A nanobody against a bacterial DUF4258 domain-containing protein

The target is a bacterial DUF4258 domain-containing protein, possibly a single domain of it, and the binder is a 122-residue nanobody.

Target sequence: MRLLHDYQGVPIRLTDERLNHILEHPEMVGLEGVIGETLSQPETVLGSISDPDAHLYYRLYTATLVGEKYLCVVVKFGQEDAFVVTA

Starting nanobody: QVQLVESGGGLVQAGASLRLSCAASGSFRGTLILSVGWYRQAPGKQRELVAAIIAYDGSINYADSVKGRFTISRDRAKNMVYLQMNSLKPEDTAVYYCNFDLVYRVERYNSWGQGTQVTVSS

The predicted pose of the binder on its target:
């Protein structure tokens, strides 16, 4: 399990199980490091309208295998912790 | 949205004990609690951390000057935070503030109480 921090220093948990699931998508080389970078240096952060506890961290990546692509890291905010759901 | 009210301060002799209480009220809807704790400020000095509980793992941080004498605790069901202060010294004289470090609507902020005065005479 890893403890990441967003741009405000908010601690966000990333479990090994969740990270392994996210890394099953072969299109995203270096995705582990990109998740951390997106949380710490997002272009935009939005609250989800359909789930008020979900926050969406976006960052544009221009040198991917498919060209320019936004990465969206979805973080679920509980009352006393926050954790990555998907990317 | 969250209001904090401290109580339990007063004037005591060196060596005495006091217990401070912080009642948190209002709406916690959509609010992430990062930490709860106590700070203090003596006249002419900066506000300093006394003790804090980190919410996600329950770990506790104390200022070196209070380790072994002060104990922080909380009652989650009652939304109370406590500071047991034993073996008080004149240097503990300060206004003590309850603090919640929070996230609401993607923004991190601190909520503070009004403070309670603790005065320790020699």
């Amino acid at each position: 399990m890893r403890l990441l921090h967003d741009y405000q220093g908010v601690p966000i948990r990333l479990t090994d199980e969740r990270l392994n699931h996210i890394l099953e998508h072969p299109e995203m080389v270096g995705l582990e490091g990109v998740i951390g970078e997106t949380l710490s240096q997002p272009e935009t952060v939005l609250g989800s309208i359909s789930d008020p506890d979900a926050h969406l961290y976006y960052r544009l990546y221009t040198a991917t295998l498919v060209g320019e692509k936004y990465l969206c890291v979805v973080v679920k905010f509980g009352q006393e912790d926050a954790f990555v759901v998907t990317a | 949205q969250v209001q904090l009210v401290e109580s339990g301060g007063g004037l005591v002799q060196a060596g005495a004990s006091l217990r401070l209480s912080c009642a948190a009220s209002g709406s916690f809807r959509g609010t992430l609690i990062l930490s709860v704790g106590w700070y203090r400020q003596a006249p002419g000095k900066q506000r300093e951390l006394v003790a804090a509980i980190i919410a996600y793992d329950g770990s506790i941080n104390y200022a070196d000057s209070v380790k072994g004498r002060f104990t922080i605790s909380r009652d989650r069901a009652k939304n109370m935070v406590y500071l047991q202060m034993n073996s008080l010294k004149p240097e503990d004289t300060a206004v003590y503030y309850c603090n919640f470090d929070l996230v609401y609507r993607v923004e991190r902020y601190n909520s503070w109480g009004q403070g309670t005065q603790v005065t320790v005479s020699s």

Residues are numbered sequentially along each chain, without an antibody numbering scheme. The structures and all effects on binding are computed, so they are plausible estimates rather than measurements.

The starting design touches the target with all three CDR loops. In CDR1, Leu32 rests against target Phe77, Glu80 and Asp81, Ile33 forms a backbone hydrogen bond with target Gln79, and Leu34 covers target Val10 and Pro11. In CDR2, Ala55 meets target Glu80, while Tyr56 lies on target Leu3 and Pro11. Framework residues Arg74 and Arg76 form salt bridges to the same Glu80.

In CDR3, Val103 touches target Val10 and Phe77. Val106 contacts target Val45 and His55, and its backbone hydrogen-bonds to target Tyr7 and Gln8. Arg108 also hydrogen-bonds to that Gln8. Each round makes a substitution in the parent, the best nanobody so far, and is judged against it.

Round 1. Leucine 32 to phenylalanine, in CDR1, is predicted to be tolerated, with no real change. The ring keeps leucine's contacts and adds target Val10 and Ala82. Elsewhere, binder Ile33 gains target Glu80 and binder Val103 loses target Phe77. The extra hydrophobic surface seems to bring no net benefit, and the parent stays.

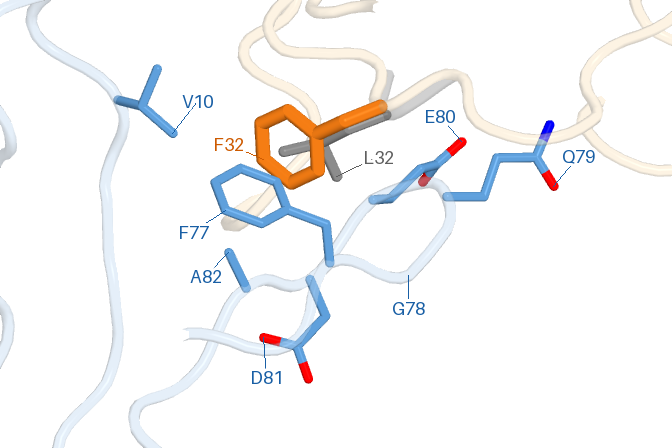
Leucine 32 to phenylalanine near target Val10 and Phe77 to Ala82, with the old side chain gray, the new one orange and target residues blue. Only one of the repeated predictions is pictured each time, with dashes for its possible hydrogen bonds; the discussion ignores those that don't recur across predictions.

Round 2. Alanine 55 to arginine, in CDR2, is predicted to destabilize the complex severely. Alanine touches target Glu80, but the variant has no reliable placement. Although the charges look complementary, binder Arg74 and Arg76 already engage that glutamate, and another long, positive side chain may crowd them.

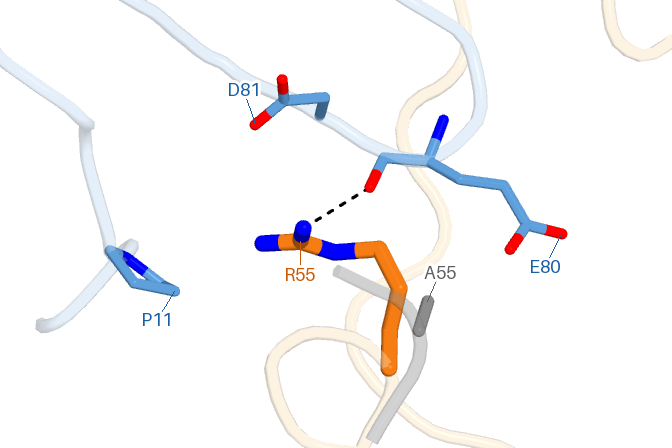
Alanine 55 to arginine, with target Pro11, Glu80 and Asp81.

Round 3. Alanine 55 to glutamate comes out far behind in the prediction, again with an uncertain binding position. Repulsion from target Glu80 is plausible, but since both charges fare badly, limited room may be the shared cause. Alanine stays.

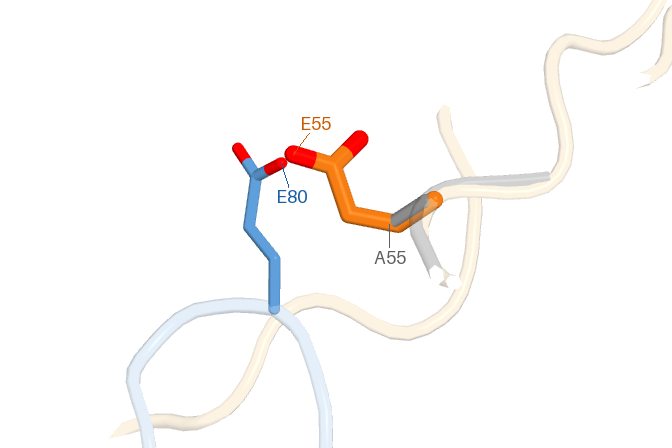
Alanine 55 to glutamate, overlaid on the parent's pose beside target Glu80.

Round 4. Leucine 32 to histidine is predicted to strengthen binding. Histidine retains target Phe77, Glu80 and Asp81, adds Gln79 and Ala82, and hydrogen-bonds to the backbone of target Gly78. Binder Val103 loses target Phe77, as in round 1. A compact ring with polar nitrogens probably suits this loop because it can both fill space and bond to the backbone. This variant becomes the parent.

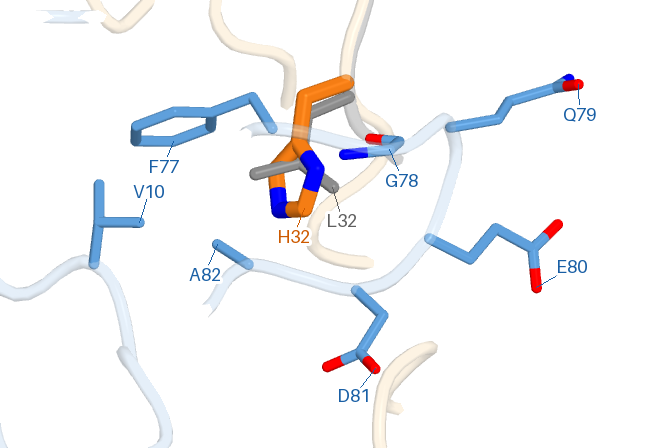
Leucine 32 to histidine, with target Val10 and Phe77 to Ala82.

Round 5. Tyrosine 56 to tryptophan, in CDR2, is expected to give a weaker binder. The larger ring keeps target Leu3 and Pro11 and also reaches Arg13. More contact is no advantage here, perhaps because the indole fits less neatly or lacks tyrosine's hydroxyl.

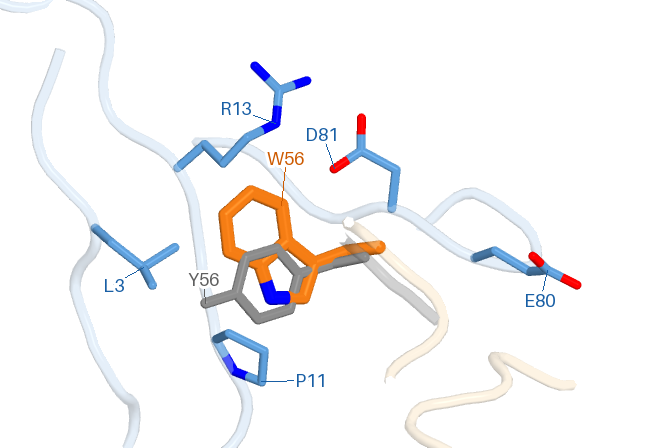
Tyrosine 56 to tryptophan, with target Leu3, Pro11 and Arg13.

Round 6. Arginine 108 to aspartate, in CDR3, is predicted to be highly damaging. Arginine lies against target Gln8 and hydrogen-bonds to it through both backbone and side chain, whereas the variant cannot be placed with confidence. A short, negative side chain is unlikely to replace a long hydrogen-bond donor.

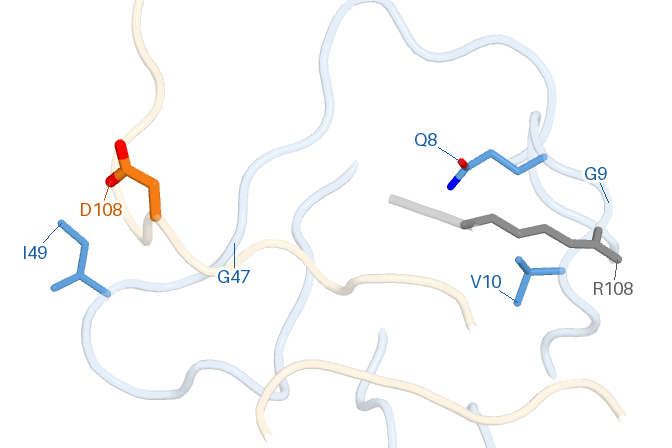
Arginine 108 to aspartate, overlaid on the parent's pose near target Gln8, Gly9 and Val10.

Round 7. Histidine 32 to arginine is predicted to weaken binding sharply. Histidine's fit against the target loop around Gly78 gives way to an uncertain arrangement. Despite the nearby acidic Glu80 and Asp81 of the target, arginine may be too long and flexible for a spot that accepts leucine and compact rings.

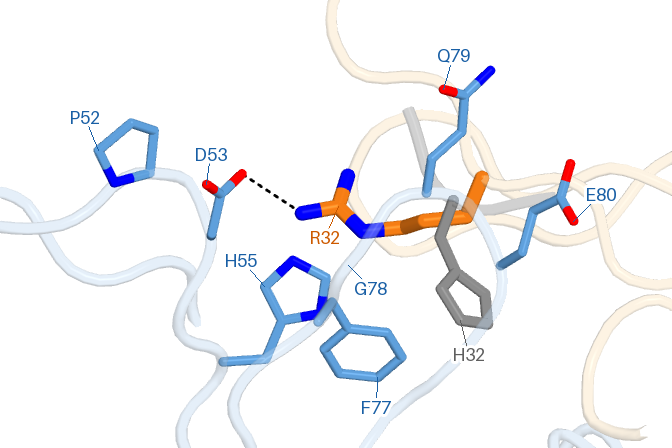
Histidine 32 to arginine, with target His55 and Phe77 to Glu80.

Round 8. Tyrosine 56 to phenylalanine comes out behind in the prediction. Like tryptophan, it keeps target Leu3 and Pro11 and adds Arg13, so the contacts do not explain the decline. The only chemical difference is the missing hydroxyl, which suggests that this group helps, though it has no identified partner.

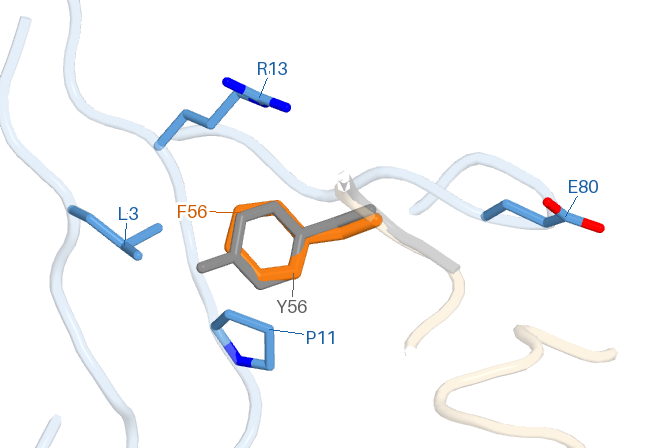
Tyrosine 56 to phenylalanine, with target Leu3, Pro11 and Arg13.

Round 9. Valine 103 to glycine, in CDR3, is predicted to destabilize the complex greatly, leaving its geometry in doubt. In the parent, valine only grazes target Val10, His55 and Phe77. Such light contact hardly accounts for the loss, so the branched side chain may serve to hold CDR3 in a shape that flexible glycine cannot maintain.

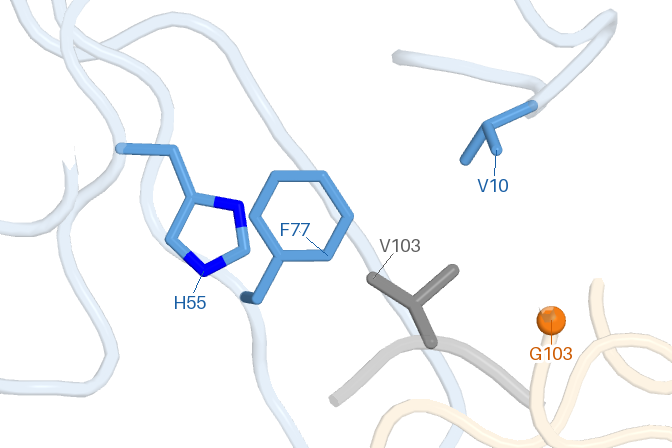
Valine 103 to glycine, overlaid on the parent's pose near target Val10, His55 and Phe77.

Round 10. Tyrosine 56 to valine is predicted to weaken binding. The shorter side chain still touches target Pro11 but no longer reaches Leu3. Taken together, the substitutions here suggest that tyrosine's combination of reach, ring and hydroxyl suits this patch, and it stays.

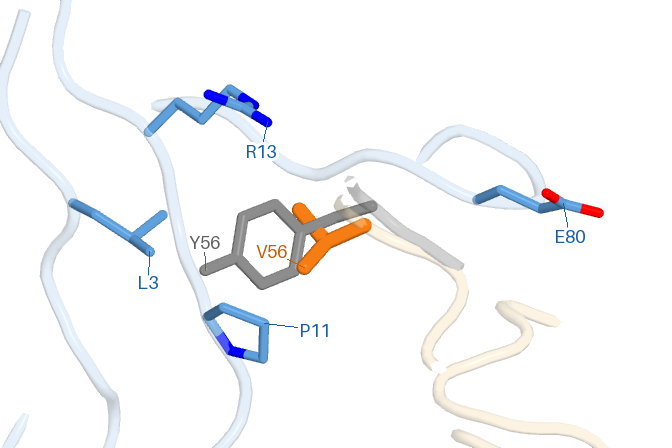
Tyrosine 56 to valine, with target Leu3, Pro11 and Arg13.

Round 11. Valine 103 to phenylalanine is expected to make a much weaker binder, with no dependable pose. Valine's loose contact with target Val10, His55 and Phe77 might look like a gap to fill. With both glycine and a large ring doing poorly, however, the position probably needs a side chain of about valine's size.

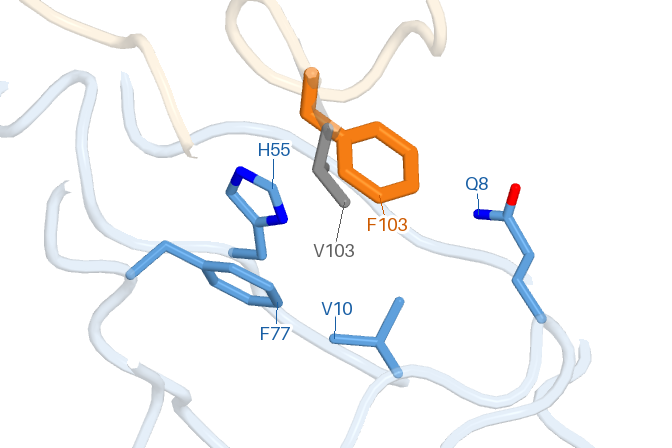
Valine 103 to phenylalanine, with target Gln8, Val10, His55 and Phe77.

Round 12. Arginine 108 to lysine is predicted to be damaging. Lysine keeps the hydrogen bond from its own backbone to target Gln8, still lies against that residue, and adds contact with target Val10. It loses arginine's bond to the Gln8 backbone, suggesting that positive charge alone cannot replace the guanidinium group's reach and geometry.

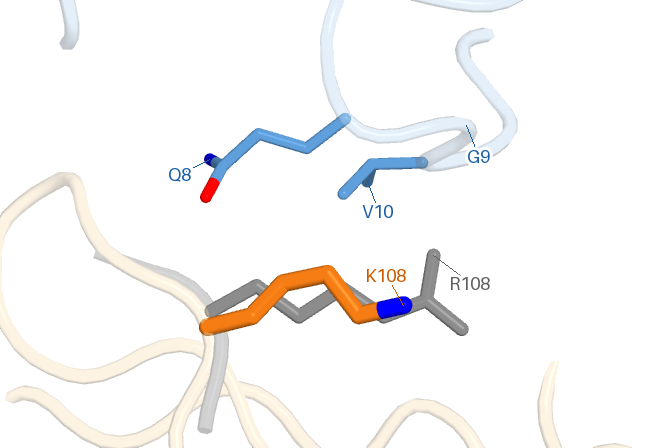
Arginine 108 to lysine, with target Gln8, Gly9 and Val10.

Round 13. Arginine 108 to asparagine falls far behind in the prediction, and how it would bind is unclear. Asparagine can donate hydrogen bonds, but it is neutral and probably too short to reproduce arginine's hold on target Gln8. Both short replacements fare worse than lysine, so arginine's length likely matters too.

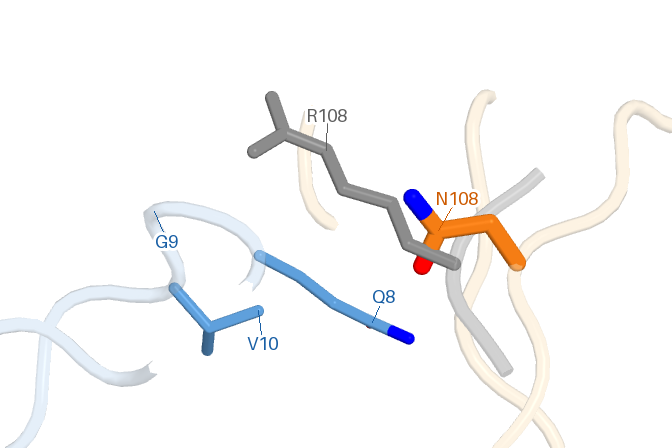
Asparagine in place of arginine 108, with target Gln8, Gly9 and Val10.

Round 14. Alanine 55 to arginine, now in the parent carrying His32, is predicted to weaken binding. The setback is smaller than in round 2, and this time the variant can be placed. Arginine touches target Glu80 as alanine does but forms no salt bridge, while binder Tyr56 gains target Arg13. The added bulk and charge apparently bring no useful pairing.

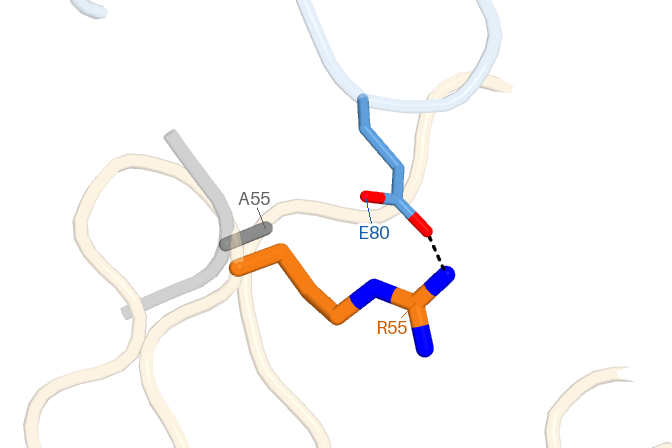
Alanine 55 to arginine, beside target Glu80.

Round 15. Isoleucine 33 to phenylalanine, in CDR1, is predicted to destabilize the complex. Both residues lie against target Gln79 and make the same backbone hydrogen bond to it, but neighboring binder His32 loses touch with that glutamine. The ring may disturb CDR1 without adding anything, though the contacts offer only weak evidence.

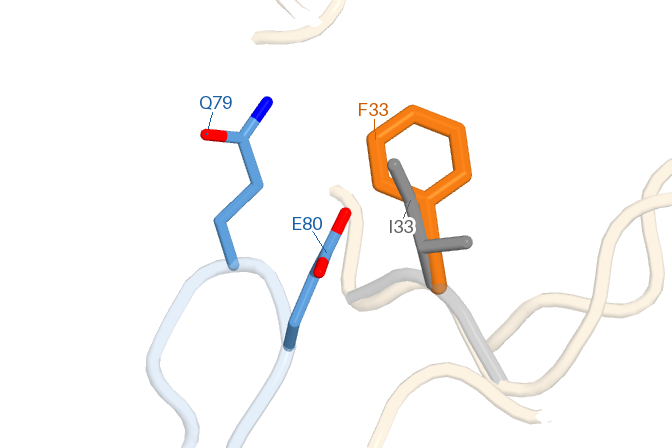
Isoleucine 33 to phenylalanine, with target Gln79 and Glu80.

Round 16. Valine 106 to leucine, in CDR3, is predicted to be advantageous. Leucine keeps target Val45 and His55 and extends to Leu46. Its backbone still bonds to target Gln8 but no longer to Tyr7, and binder His32 loses target Gln79. Fuller coverage of the hydrophobic strand surface probably outweighs these losses, and Leu106 joins His32 in the parent.

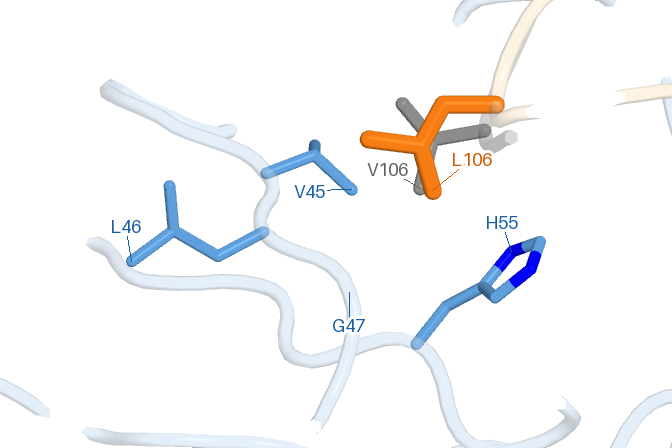
Valine 106 to leucine, with target Val45, Leu46, Gly47 and His55.

Round 17. Leucine 34 to phenylalanine, in CDR1, is predicted to be very damaging. In the current parent, leucine touches only target Val10. The ring adds target Pro11, but binder His32 loses target Ala82. Bulk here may push CDR1 out of its preferred position, although the contact changes are small for so large a decline.

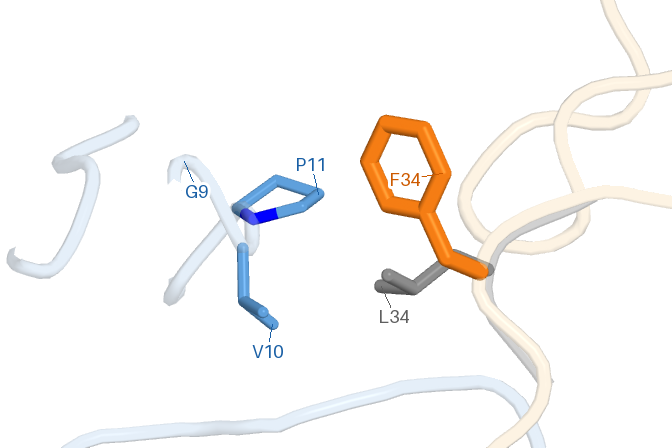
Leucine 34 to phenylalanine, with target Gly9, Val10 and Pro11.

Round 18. Histidine 32 to phenylalanine is expected to yield a weaker binder. Phenylalanine keeps the surrounding contacts and adds target Val10 and Gln79, but cannot make histidine's hydrogen bond to the target Gly78 backbone. This agrees with rounds 1 and 4 and suggests that the polar bond is worth more than extra hydrophobic contact.

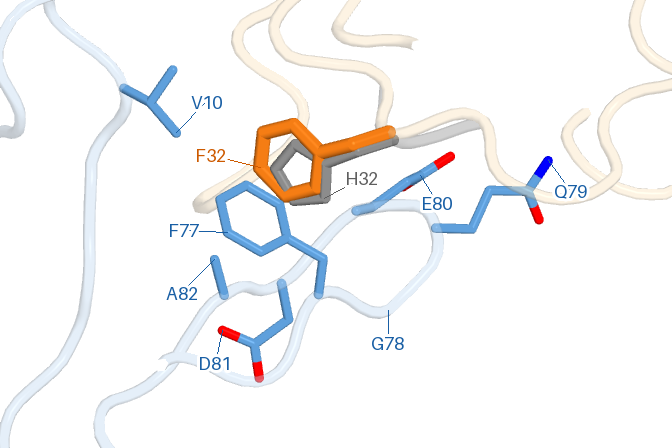
Histidine 32 to phenylalanine, with target Val10 and Phe77 to Ala82.

Round 19. Leucine 34 to valine is predicted to stabilize the complex. Valine touches target Pro11 as well as Val10. Elsewhere, binder Tyr56 gains target Arg13, Val103 settles against target Val10, and Arg108 adds a hydrogen bond to the target Gly9 backbone. Phenylalanine also reaches Pro11, so the benefit more likely comes from a smaller side chain letting the loops sit closer. Val34 is carried forward.

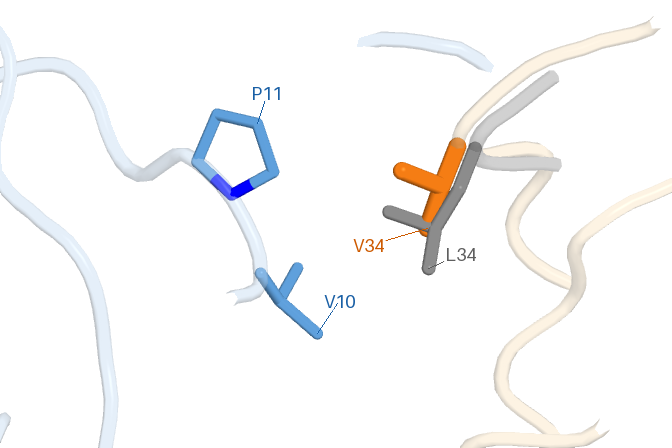
Leucine 34 to valine, with target Val10 and Pro11.

The best design overall combines His32, Val34 and Leu106. It comes out far ahead of the starting nanobody in the prediction, and its interface is modelled with confidence.

Final nanobody: QVQLVESGGGLVQAGASLRLSCAASGSFRGTHIVSVGWYRQAPGKQRELVAAIIAYDGSINYADSVKGRFTISRDRAKNMVYLQMNSLKPEDTAVYYCNFDLVYRLERYNSWGQGTQVTVSS

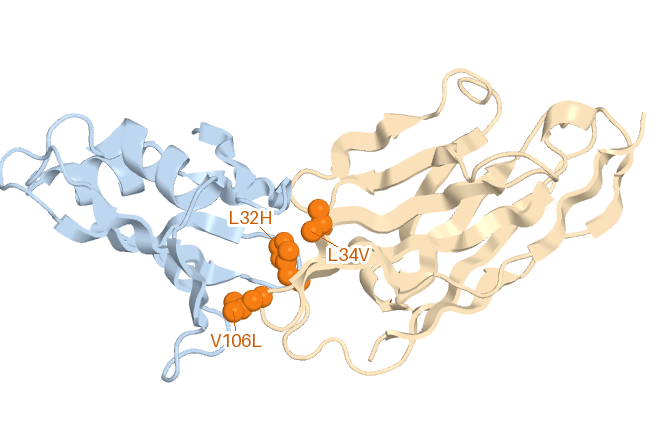
The final complex, with the target pale blue, the binder pale orange and the side chains that differ from the start as orange spheres.

Along the target's Gly78 to Asp81 loop, the predictions favor well-placed polar interactions. Binder His32 supplies a compact ring that bonds to the Gly78 backbone, and Ile33 pairs its backbone with Gln79. Target Glu80 takes salt bridges from binder Arg74 and Arg76, which remain untested, and a backbone hydrogen bond from Tyr56, with small Ala55 alongside. At target Gln8 and Gly9, the preference is for a long hydrogen-bond donor, best supplied by binder Arg108.

On the target's strands, the predictions favor hydrophobic side chains of closely matched size: valines at binder positions 34 and 103 against Val10, leucine at 106 against Val45, Leu46 and His55, and tyrosine at 56 over Leu3, Pro11 and Arg13. They disfavor phenylalanine at binder positions 33, 34 and 103, glycine at 103, arginine at 32, either charge at 55, and every replacement tried at 56 and 108. Additional contacts or a nearby opposite charge are not enough on this surface, where fit and hydrogen-bond geometry appear to matter more.